The target is a bacterial-like globin family protein from Methyloversatilis.

Target sequence: MTSGATRPPSMFQQIGGEAPLRRLVNAFYDIVETHPDGAPVHALHQHGFGVAHLREAQFEFLCGFLGGPRYYAERMGHANLRQMHAHVAISQEEIVSWLRCMVHAIEATDIPMDVAPKLMQHLTRAAEALKNRP

Starting nanobody, numbered sequentially along the chain: QVQLVESGGGVVQAGGSLRLSCAASGSIRGLYVDAWYRQAPGNVRRLVAAIFSGFGITNYEDSVRGRFTISRDNAENTVSLQMNSLKPEDTAIYYCNVHIYPKGTLDSDESWGQGTQVTVSS

Co-folded model of the target and the binder:
């Protein structure tokens, strides 16, 4: 059982749960597919797997990653981010592209600006952990 | 539209330091990301550093991490790159860049400076 202290709300709860997160993910992928900022990320998606599956998989993963329902881990049996990306070349260029697209998506959607910096810090740590090329 | 002007380039001996500045004129509305890129002779323009204003996030290419620092002065509307422990391979034209994301839209704007030369002698 927990001690007498209450737990702080998860990042998932702070952004408002599934609906705002799904809107964020959809805006992010729209940006990746259509804007120059996303070209390095878009190229990875086109050379790896089909793009239609990525929206749902990313949403499921981020739910669990941010402290919400663990849809991805329950479906796949694990959520090891580095293992899932071991076959894809990810350099600093792809990471910065990804982060730019996410900043754009945050500004294009209704993520509360009083939580957006913490959300970005969580996402940045995850993205940096995926780097496997110079 | 935002106009960017770089300054602070020059010739410096290996091991030395330079500070590049990028002054922006015009209106920046919305979220924005500032960056420095560089282009060595015969190579493509490559990212050096980025700063994500309002988020406390900086990002550096591996070869400059620990030696270069990107920062922004909002009062002066200026982005700087402090370059320490310079090496001959840092020789390049350095360009500042800004991306601006207006609220509530998928539109964005991008601006580039004209470039400033940095030459590091051995």
């Amino acid at each position: 059982m927990t001690s007498g202290a209450t737990r702080p709300p998860s990042m998932f709860q702070q952004i408002g749960g599934e609906a705002p997160l799904r809107r964020l993910v959809n805006a992010f992928y729209d940006i990746v597919e259509t804007h120059p900022d996303g070209a390095p990320v878009h190229a990875l998606h086109q050379h790896g797997f089909g793009v239609a599956h990525l929206r749902e998989a990313q949403f499921e993963f981020l739910c669990g990653f941010l402290g919400g329902p663990r849809y991805y881990a329950e479906r796949m049996g694990h959520a090891n981010l580095r293992q899932m990306h071991a076959h894809v070349a990810i350099s600093q260029e792809e990471i910065v592209s990804w982060l730019r697209c996410m900043v754009h998506a945050i500004e294009a959607t209704d993520i509360p600006m009083d939580v957006a910096p913490k959300l970005m810090q969580h996402l940045t740590r995850a993205a940096e952990a995926l780097k496997n090329r110079p | 539209q935002v106009q960017l002007v770089e300054s602070g380039g020059g010739v410096v001996q290996a091991g030395g330091s330079l500070r590049l500045s990028c002054a922006a004129s015009g209106s920046i509305r919305g979220l924005y990301v500032d960056a420095w890129y560089r282009q060595a002779p015969g190579n493509v323009r490559r990212l050096v550093a980025a700063i994500f204003s309002g988020f406390g996030i900086t990002n550096y290419e591996d070869s400059v991490r620990g030696r270069f620092t990107i920062s922004r002065d909002n009062a002066e509307n200026t982005v700087s790159l402090q370059m320490n422990s310079l090496k001959p391979e840092d020789t390049a034209i350095y360009y500042c860049n800004v991306h601006i994301y207006p609220k509530g839209t998928l539109d964005s704007d991008e601006s580039w400076g004209q470039g400033t030369q940095v030459t590091v002698s051995s």

Every structure and every effect on binding here is computed rather than measured.

## Design 1

In the event of L31I, L106F and S108K, affinity for the target will probably increase. In CDR3, L106 rests on the target's I31, and the larger F106 also reaches its A27 and A108. Where S108 only grazes the surface, K108 lies along the target's H35 and H104 and forms a salt bridge with its D37. In CDR1, the new isoleucine keeps the target's E107 but gives up its V103 and M113. The broader nonpolar contact and the charge pair plausibly outweigh that loss, though we cannot divide the credit. This design becomes the incumbent.

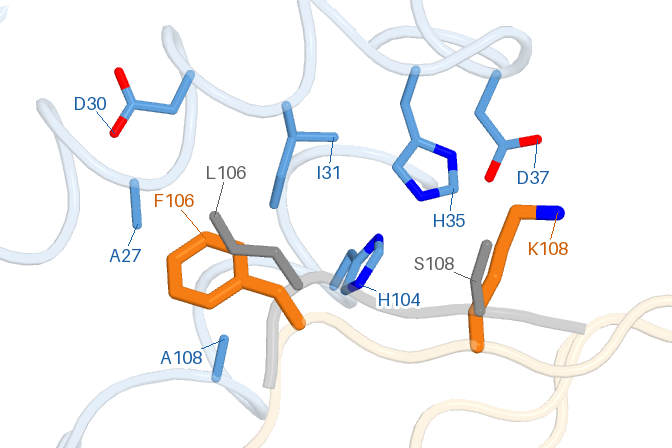
L106F and S108K near the target's A27, I31, D37 and A108, with old side chains gray, new ones orange and target residues blue. These views use one predicted model apiece and draw its polar contacts as dashes; the text goes by what most predictions agree on, which may be fewer bonds.

## Design 2

F55Y with T105Y: a much worse binder, by prediction. The incumbent's F55, in CDR2, sits among the target's V103, A116, P117 and M120, while T105 is peripheral. The variant cannot be placed reliably, so we have no new contacts to read. A hydroxyl may be unwelcome in that greasy patch, or a ring at 105 may crowd CDR3.

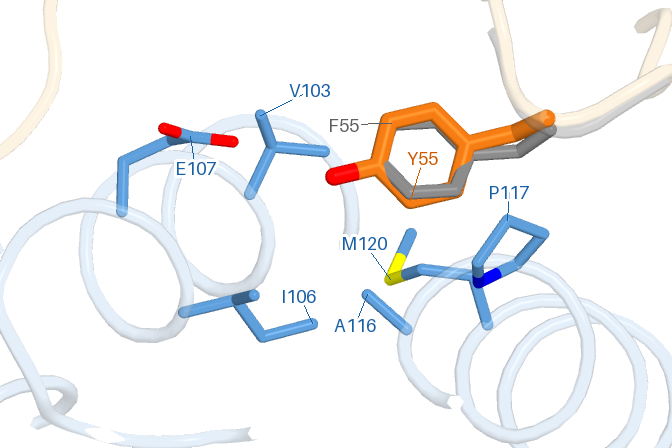
F55Y beside the target's V103, A116, P117 and M120.

## Design 3

For F52L and D107G, predicted binding to the target is far lower. F52 in CDR2 covers the target's L99, R100 and V103, whereas D107 in CDR3 just brushes its H104. No dependable complex emerges. Leucine may cover that helix less well than a flat ring, and glycine may loosen the loop.

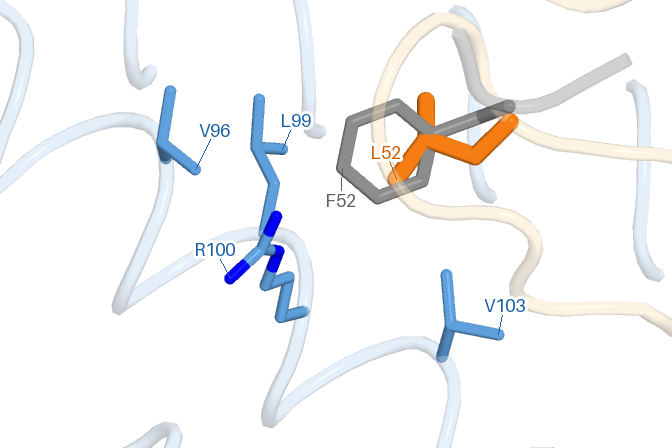
F52L facing the target's L99, R100 and V103.

## Design 4

With Y101H and K103R, affinity will probably fall sharply. In CDR3, Y101 hydrogen-bonds to the target's D37 and lies across its V103, H104 and E107, while K103 hardly engages. The variant's position is uncertain. Since lysine to arginine is a mild change at a marginal site, the smaller, more polar ring at 101 is the likelier cause.

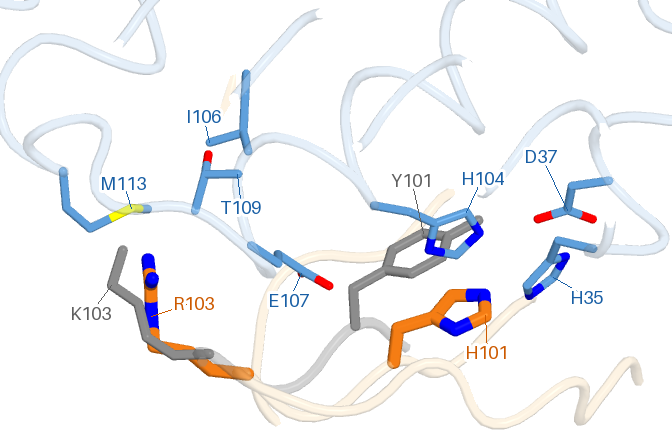
Y101H and K103R near the target's D37, H104, E107 and M113.

## Design 5

G54F, P102L and D107L: a better predicted binder. Glycine at 54 in CDR2 has no side chain to offer, but phenylalanine settles onto the target's M113 and P117, extending the nonpolar contact beside the binder's F55. In CDR3, positions 102 and 107 only skim the target before and after. The new ring is the most visible explanation, although the leucines could affect loop shape. All three changes carry forward into the new incumbent.

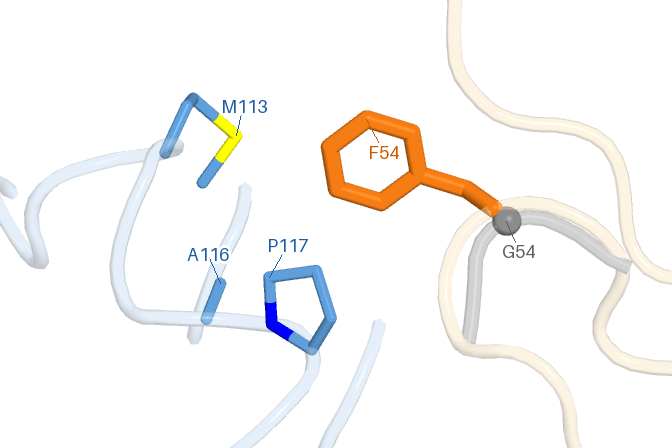
G54F beside the target's M113, A116 and P117.

## Design 6

For I31L, Y101F and F106L, expected binding is far lower. Two of these changes restore starting residues, and the third removes a hydroxyl. In the incumbent, the binder's I31 meets the target's E107, Y101 covers its V103, H104 and E107, and F106 spans its A27, I31 and A108. The variant has no trustworthy binding mode, so we cannot tell which of these conservative swaps matters.

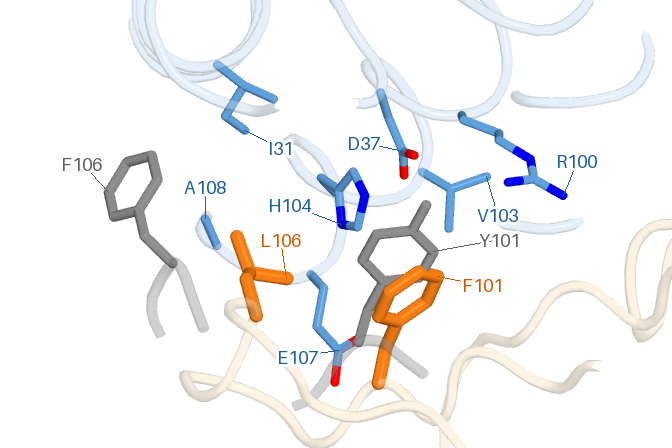
Y101F and F106L with the target's I31, V103, H104, E107 and A108.

## Design 7

In the event of A50L, Y101L and K103R, affinity will probably decrease. Position 50 in CDR2 touches the target's V96 with either side chain, and 103 stays marginal. L101 keeps the target's V103 and H104 but loses its E107. The target's R100 also trades a hydrogen bond with the binder's Y37 for one with H99. Reduced coverage at 101 may contribute, and the added bulk at 50 reaches no new partner. The incumbent stays.

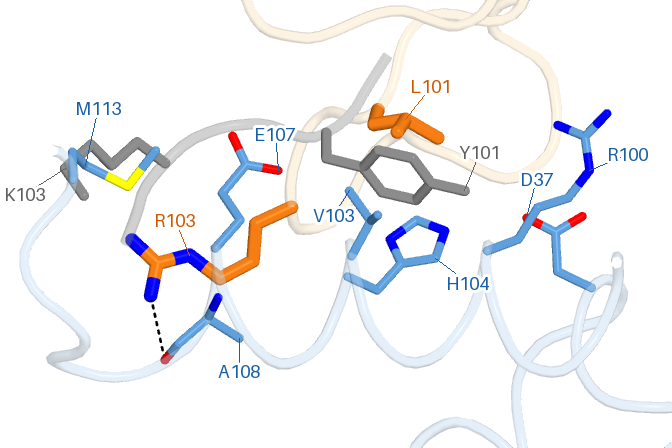
Y101L and K103R near the target's V103, H104, E107 and A108.

## Design 8

V33M, F54Y and F106Y: a far worse binder in the prediction. M33 in CDR1 makes fuller contact with the target's R100, but the binder's N97 loses its hydrogen bond to that arginine. Y54 keeps the old contacts and adds a hydrogen bond to the backbone of the target's M113. Y106 shifts toward the target's H35, keeping its I31 but leaving A27 and A108. Perhaps that small nonpolar patch suits a hydroxyl poorly. Notice that a design can gain a hydrogen bond and still fare worse.

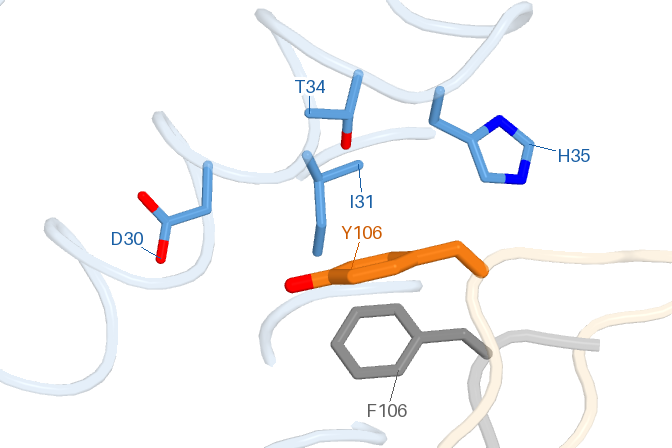
F106Y near the target's D30, I31, T34 and H35, with the old binder laid onto the new pose.

## Design 9

For F54N, F106L and K108S, modelled binding is lower. N54 loses the target's M113 and only grazes its P117. L106 holds the target's I31 but no longer reaches its A27 or A108. S108 hydrogen-bonds to the target's H35, while the salt bridge to its D37 disappears. This supports the value of the two rings and the lysine as a group, without ranking them.

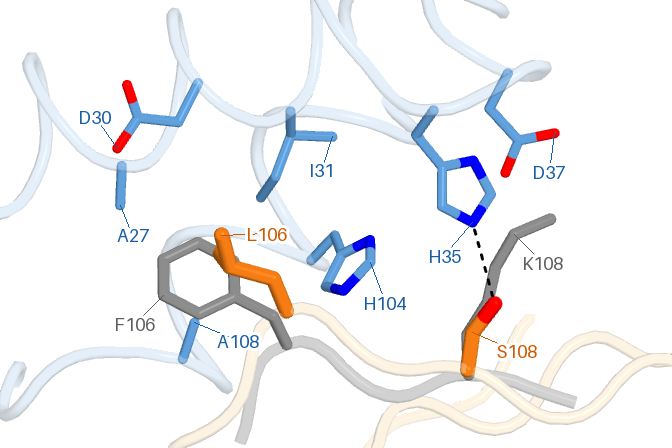
F106L and K108S among the target's A27, I31, H35, D37 and A108.

## Design 10

Given I31K, Y101K and L107Y, affinity will probably drop steeply. The binder's I31 and Y101 both touch the target's E107, so lysines might seem a natural match, yet no reliable complex forms in the model. A flexible, charged chain may be a poor substitute for a ring over the target's V103 and H104. The effect of enlarging the marginal L107 is unknown.

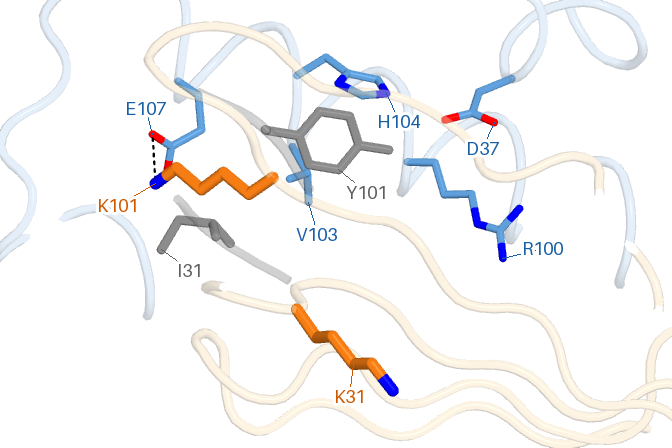
Y101K and I31K near the target's V103, H104 and E107.

## Design 11

I57A, Y101F and K103N: a much weaker predicted binder. I57 in CDR2 lies against the target's M120, Q121 and T124, a stretch of helix that alanine is probably too short to cover. Y101 again loses its hydroxyl, while K103 has little contact to lose. With the variant's placement unresolved, both 57 and 101 remain suspects.

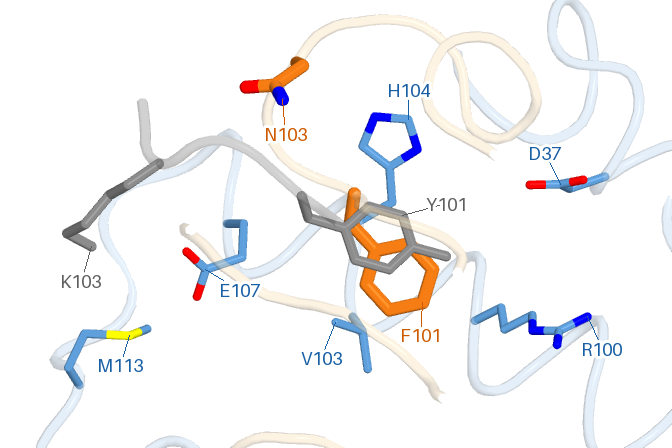
Y101F and K103N near the target's V103, H104, E107 and M113, with the variant laid onto the earlier design's pose.

## Design 12

For H99K and Y101F, computed binding is far lower. H99 in CDR3 hydrogen-bonds to the target's D37 and leans on its R100. Lysine might pair with the aspartate, but it would also bring a positive charge up to the arginine. Repulsion is only an inference, since the model settles on no convincing arrangement and the ring at 101 changes too.

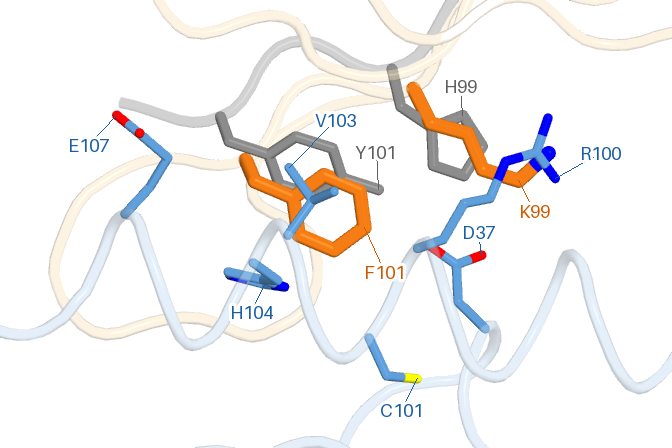
Y101F and H99K near the target's D37, R100 and H104, with the variant laid onto the earlier design's pose.

## Design 13

In the event of G56H, I57N and L107Q, affinity will probably decrease greatly. G56 and L107 make only glancing contact, so the obvious loss is I57's nonpolar surface against the target's M120, Q121 and T124. Replacing the glycine could also strain the CDR2 turn. The predicted complex is too uncertain to separate these ideas.

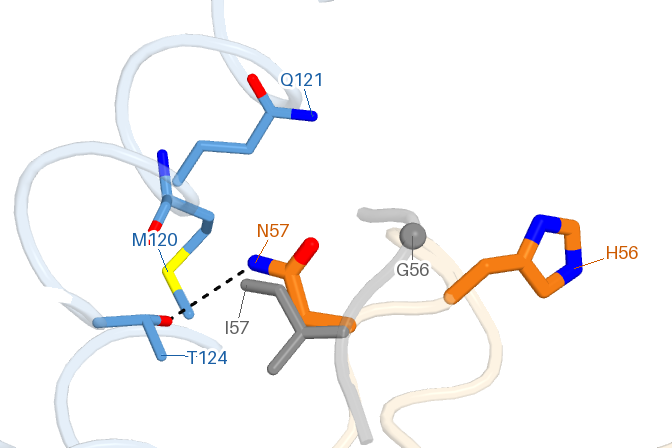
I57N and G56H beside the target's M120, Q121 and T124.

## Design 14

F52Y, F55L and Y101L: a far poorer binder, as modelled. All three original rings touch the target's V103, and F55 also reaches its A116, P117 and M120. The variant finds no credible fit. An earlier design with L101 still holds its place on the target, which suggests that the added hydroxyl at 52 or the lost ring at 55 does further harm.

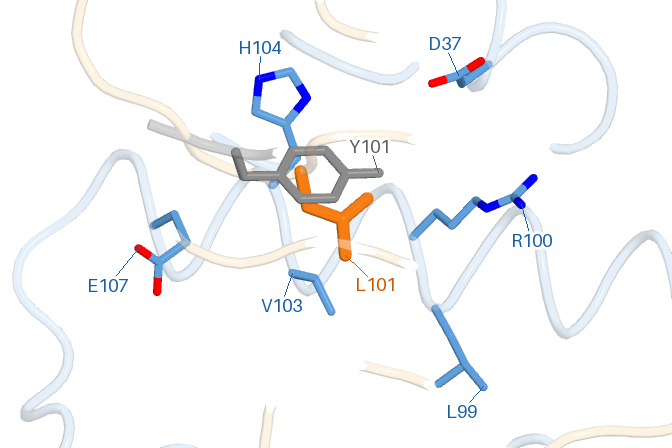
Y101L near the target's V103, H104 and E107, with the variant laid onto the earlier design's pose.

## Design 15

For A35V and H99E, predicted binding is higher. Position 35 in CDR1 stays at the fringe of the target's R100. At 99, histidine's hydrogen bond to the target's D37 gives way to a salt bridge between glutamate and that arginine. CDR2 adjusts as well: F55 exchanges the target's P117 for its I106, F52 leaves its R100, and N59 moves from its V96 to L99 and hydrogen-bonds to its Q92. The charge pair is the likeliest source of the gain, though valine may help. Both changes enter the new incumbent.

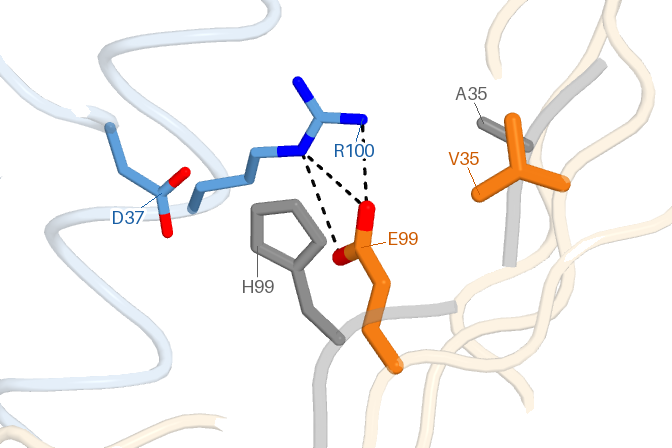
H99E and A35V with the target's D37 and R100.

## Design 16

With I31S, F52L and I57L, affinity will probably be much reduced. The incumbent's I31 meets the target's E107, F52 covers its L99 and V103, and I57 lines its M120, Q121 and T124. The model cannot place this variant with confidence. Two side chains shrink and one changes its branching, so shape may matter here as well as greasiness.

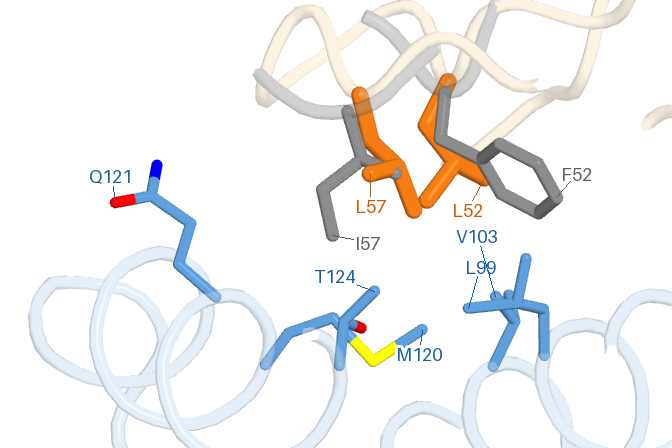
I57L and F52L near the target's L99, V103, M120 and T124, with the variant laid onto the earlier design's pose.

## Design 17

I31L, F54T and Y101D: a far weaker binder, we predict. These changes remove the rings that cover the target's M113 and P117 and its V103 and H104, and reshape the side chain beside its E107. Aspartate at 101 would also sit near the target's acidic D37 and E107. Lost packing and repulsion are both plausible, but there is no reliable structure to check.

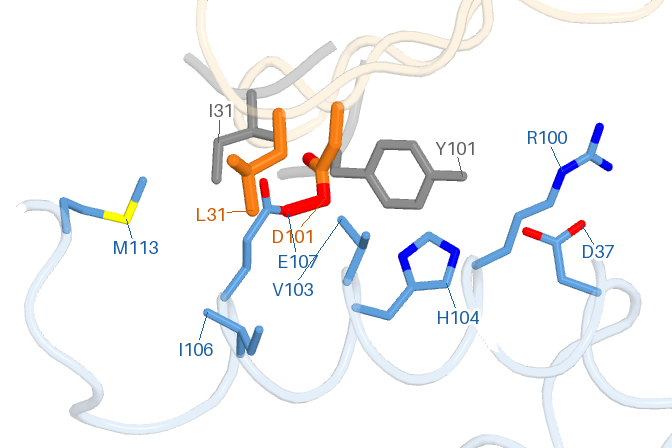
I31L and Y101D near the target's D37, V103, H104 and E107.

## Design 18

For E99D and Y101F, expected binding is far lower. D99 keeps the salt bridge to the target's R100, but the shorter acid now sits close to its D37, a like charge. F101 keeps the target's V103 and H104 and adds its E107, while the CDR2 adjustments seen with E99 reverse. Repulsion may contribute. Every design with F101 also fares very poorly, although the contacts do not explain why the hydroxyl would matter. The incumbent stands.

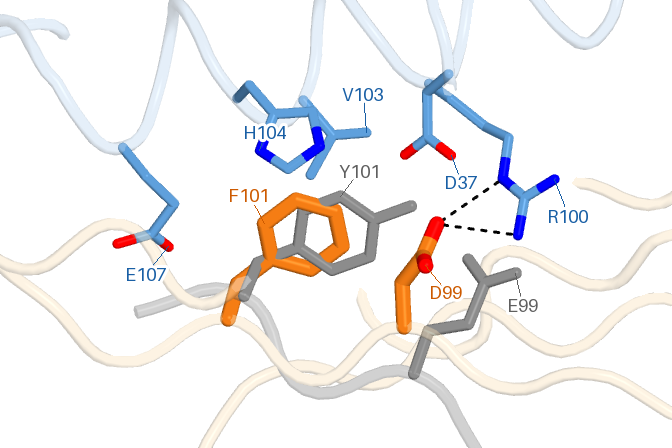
Y101F and E99D near the target's D37, R100, V103 and H104.

## What the predictions favor

The best design overall is design 15, which carries L31I, A35V, G54F, H99E, P102L, L106F, D107L and S108K. It has a confidently modelled interface and is predicted to bind far better than the start.

Its sequence: QVQLVESGGGVVQAGGSLRLSCAASGSIRGIYVDVWYRQAPGNVRRLVAAIFSFFGITNYEDSVRGRFTISRDNAENTVSLQMNSLKPEDTAIYYCNVEIYLKGTFLKDESWGQGTQVTVSS

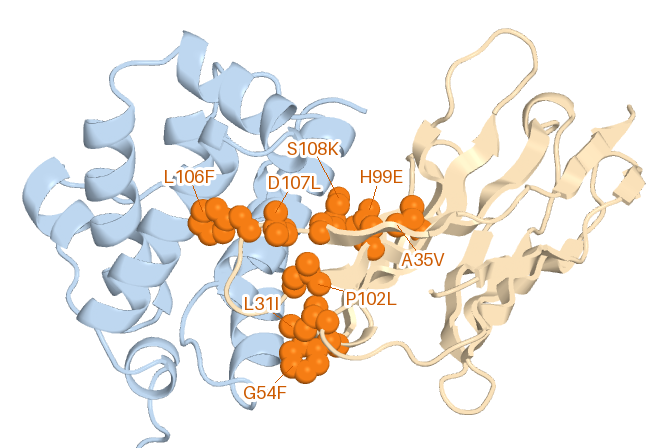
The whole final complex, with the target pale blue, the binder pale orange and side chains that differ from the start as orange spheres.

The predictions favor nonpolar coverage of this largely helical surface. In CDR2, that means phenylalanines at 52, 54 and 55, spanning the target's L99, V103, M113, P117 and M120, and isoleucine at 57 against its M120, Q121 and T124. In CDR3, they favor tyrosine at 101 over the target's V103 and H104, and phenylalanine at 106 on its A27, I31 and A108. In CDR1, isoleucine at 31 sits against the target's E107.

They also favor carefully placed charges: glutamate at 99 for the target's R100, and lysine at 108 for its D37. The binder's framework adds support, with Y37 hydrogen-bonding to the target's R100 and D62 pairing with its K131.

They disfavor shrinking the hydrophobic side chains, adding hydroxyls to the phenylalanines, replacing the binder's Y101, and putting lysine or the shorter aspartate at 99. Because the changes always come in groups, each preference is an inference from those combinations.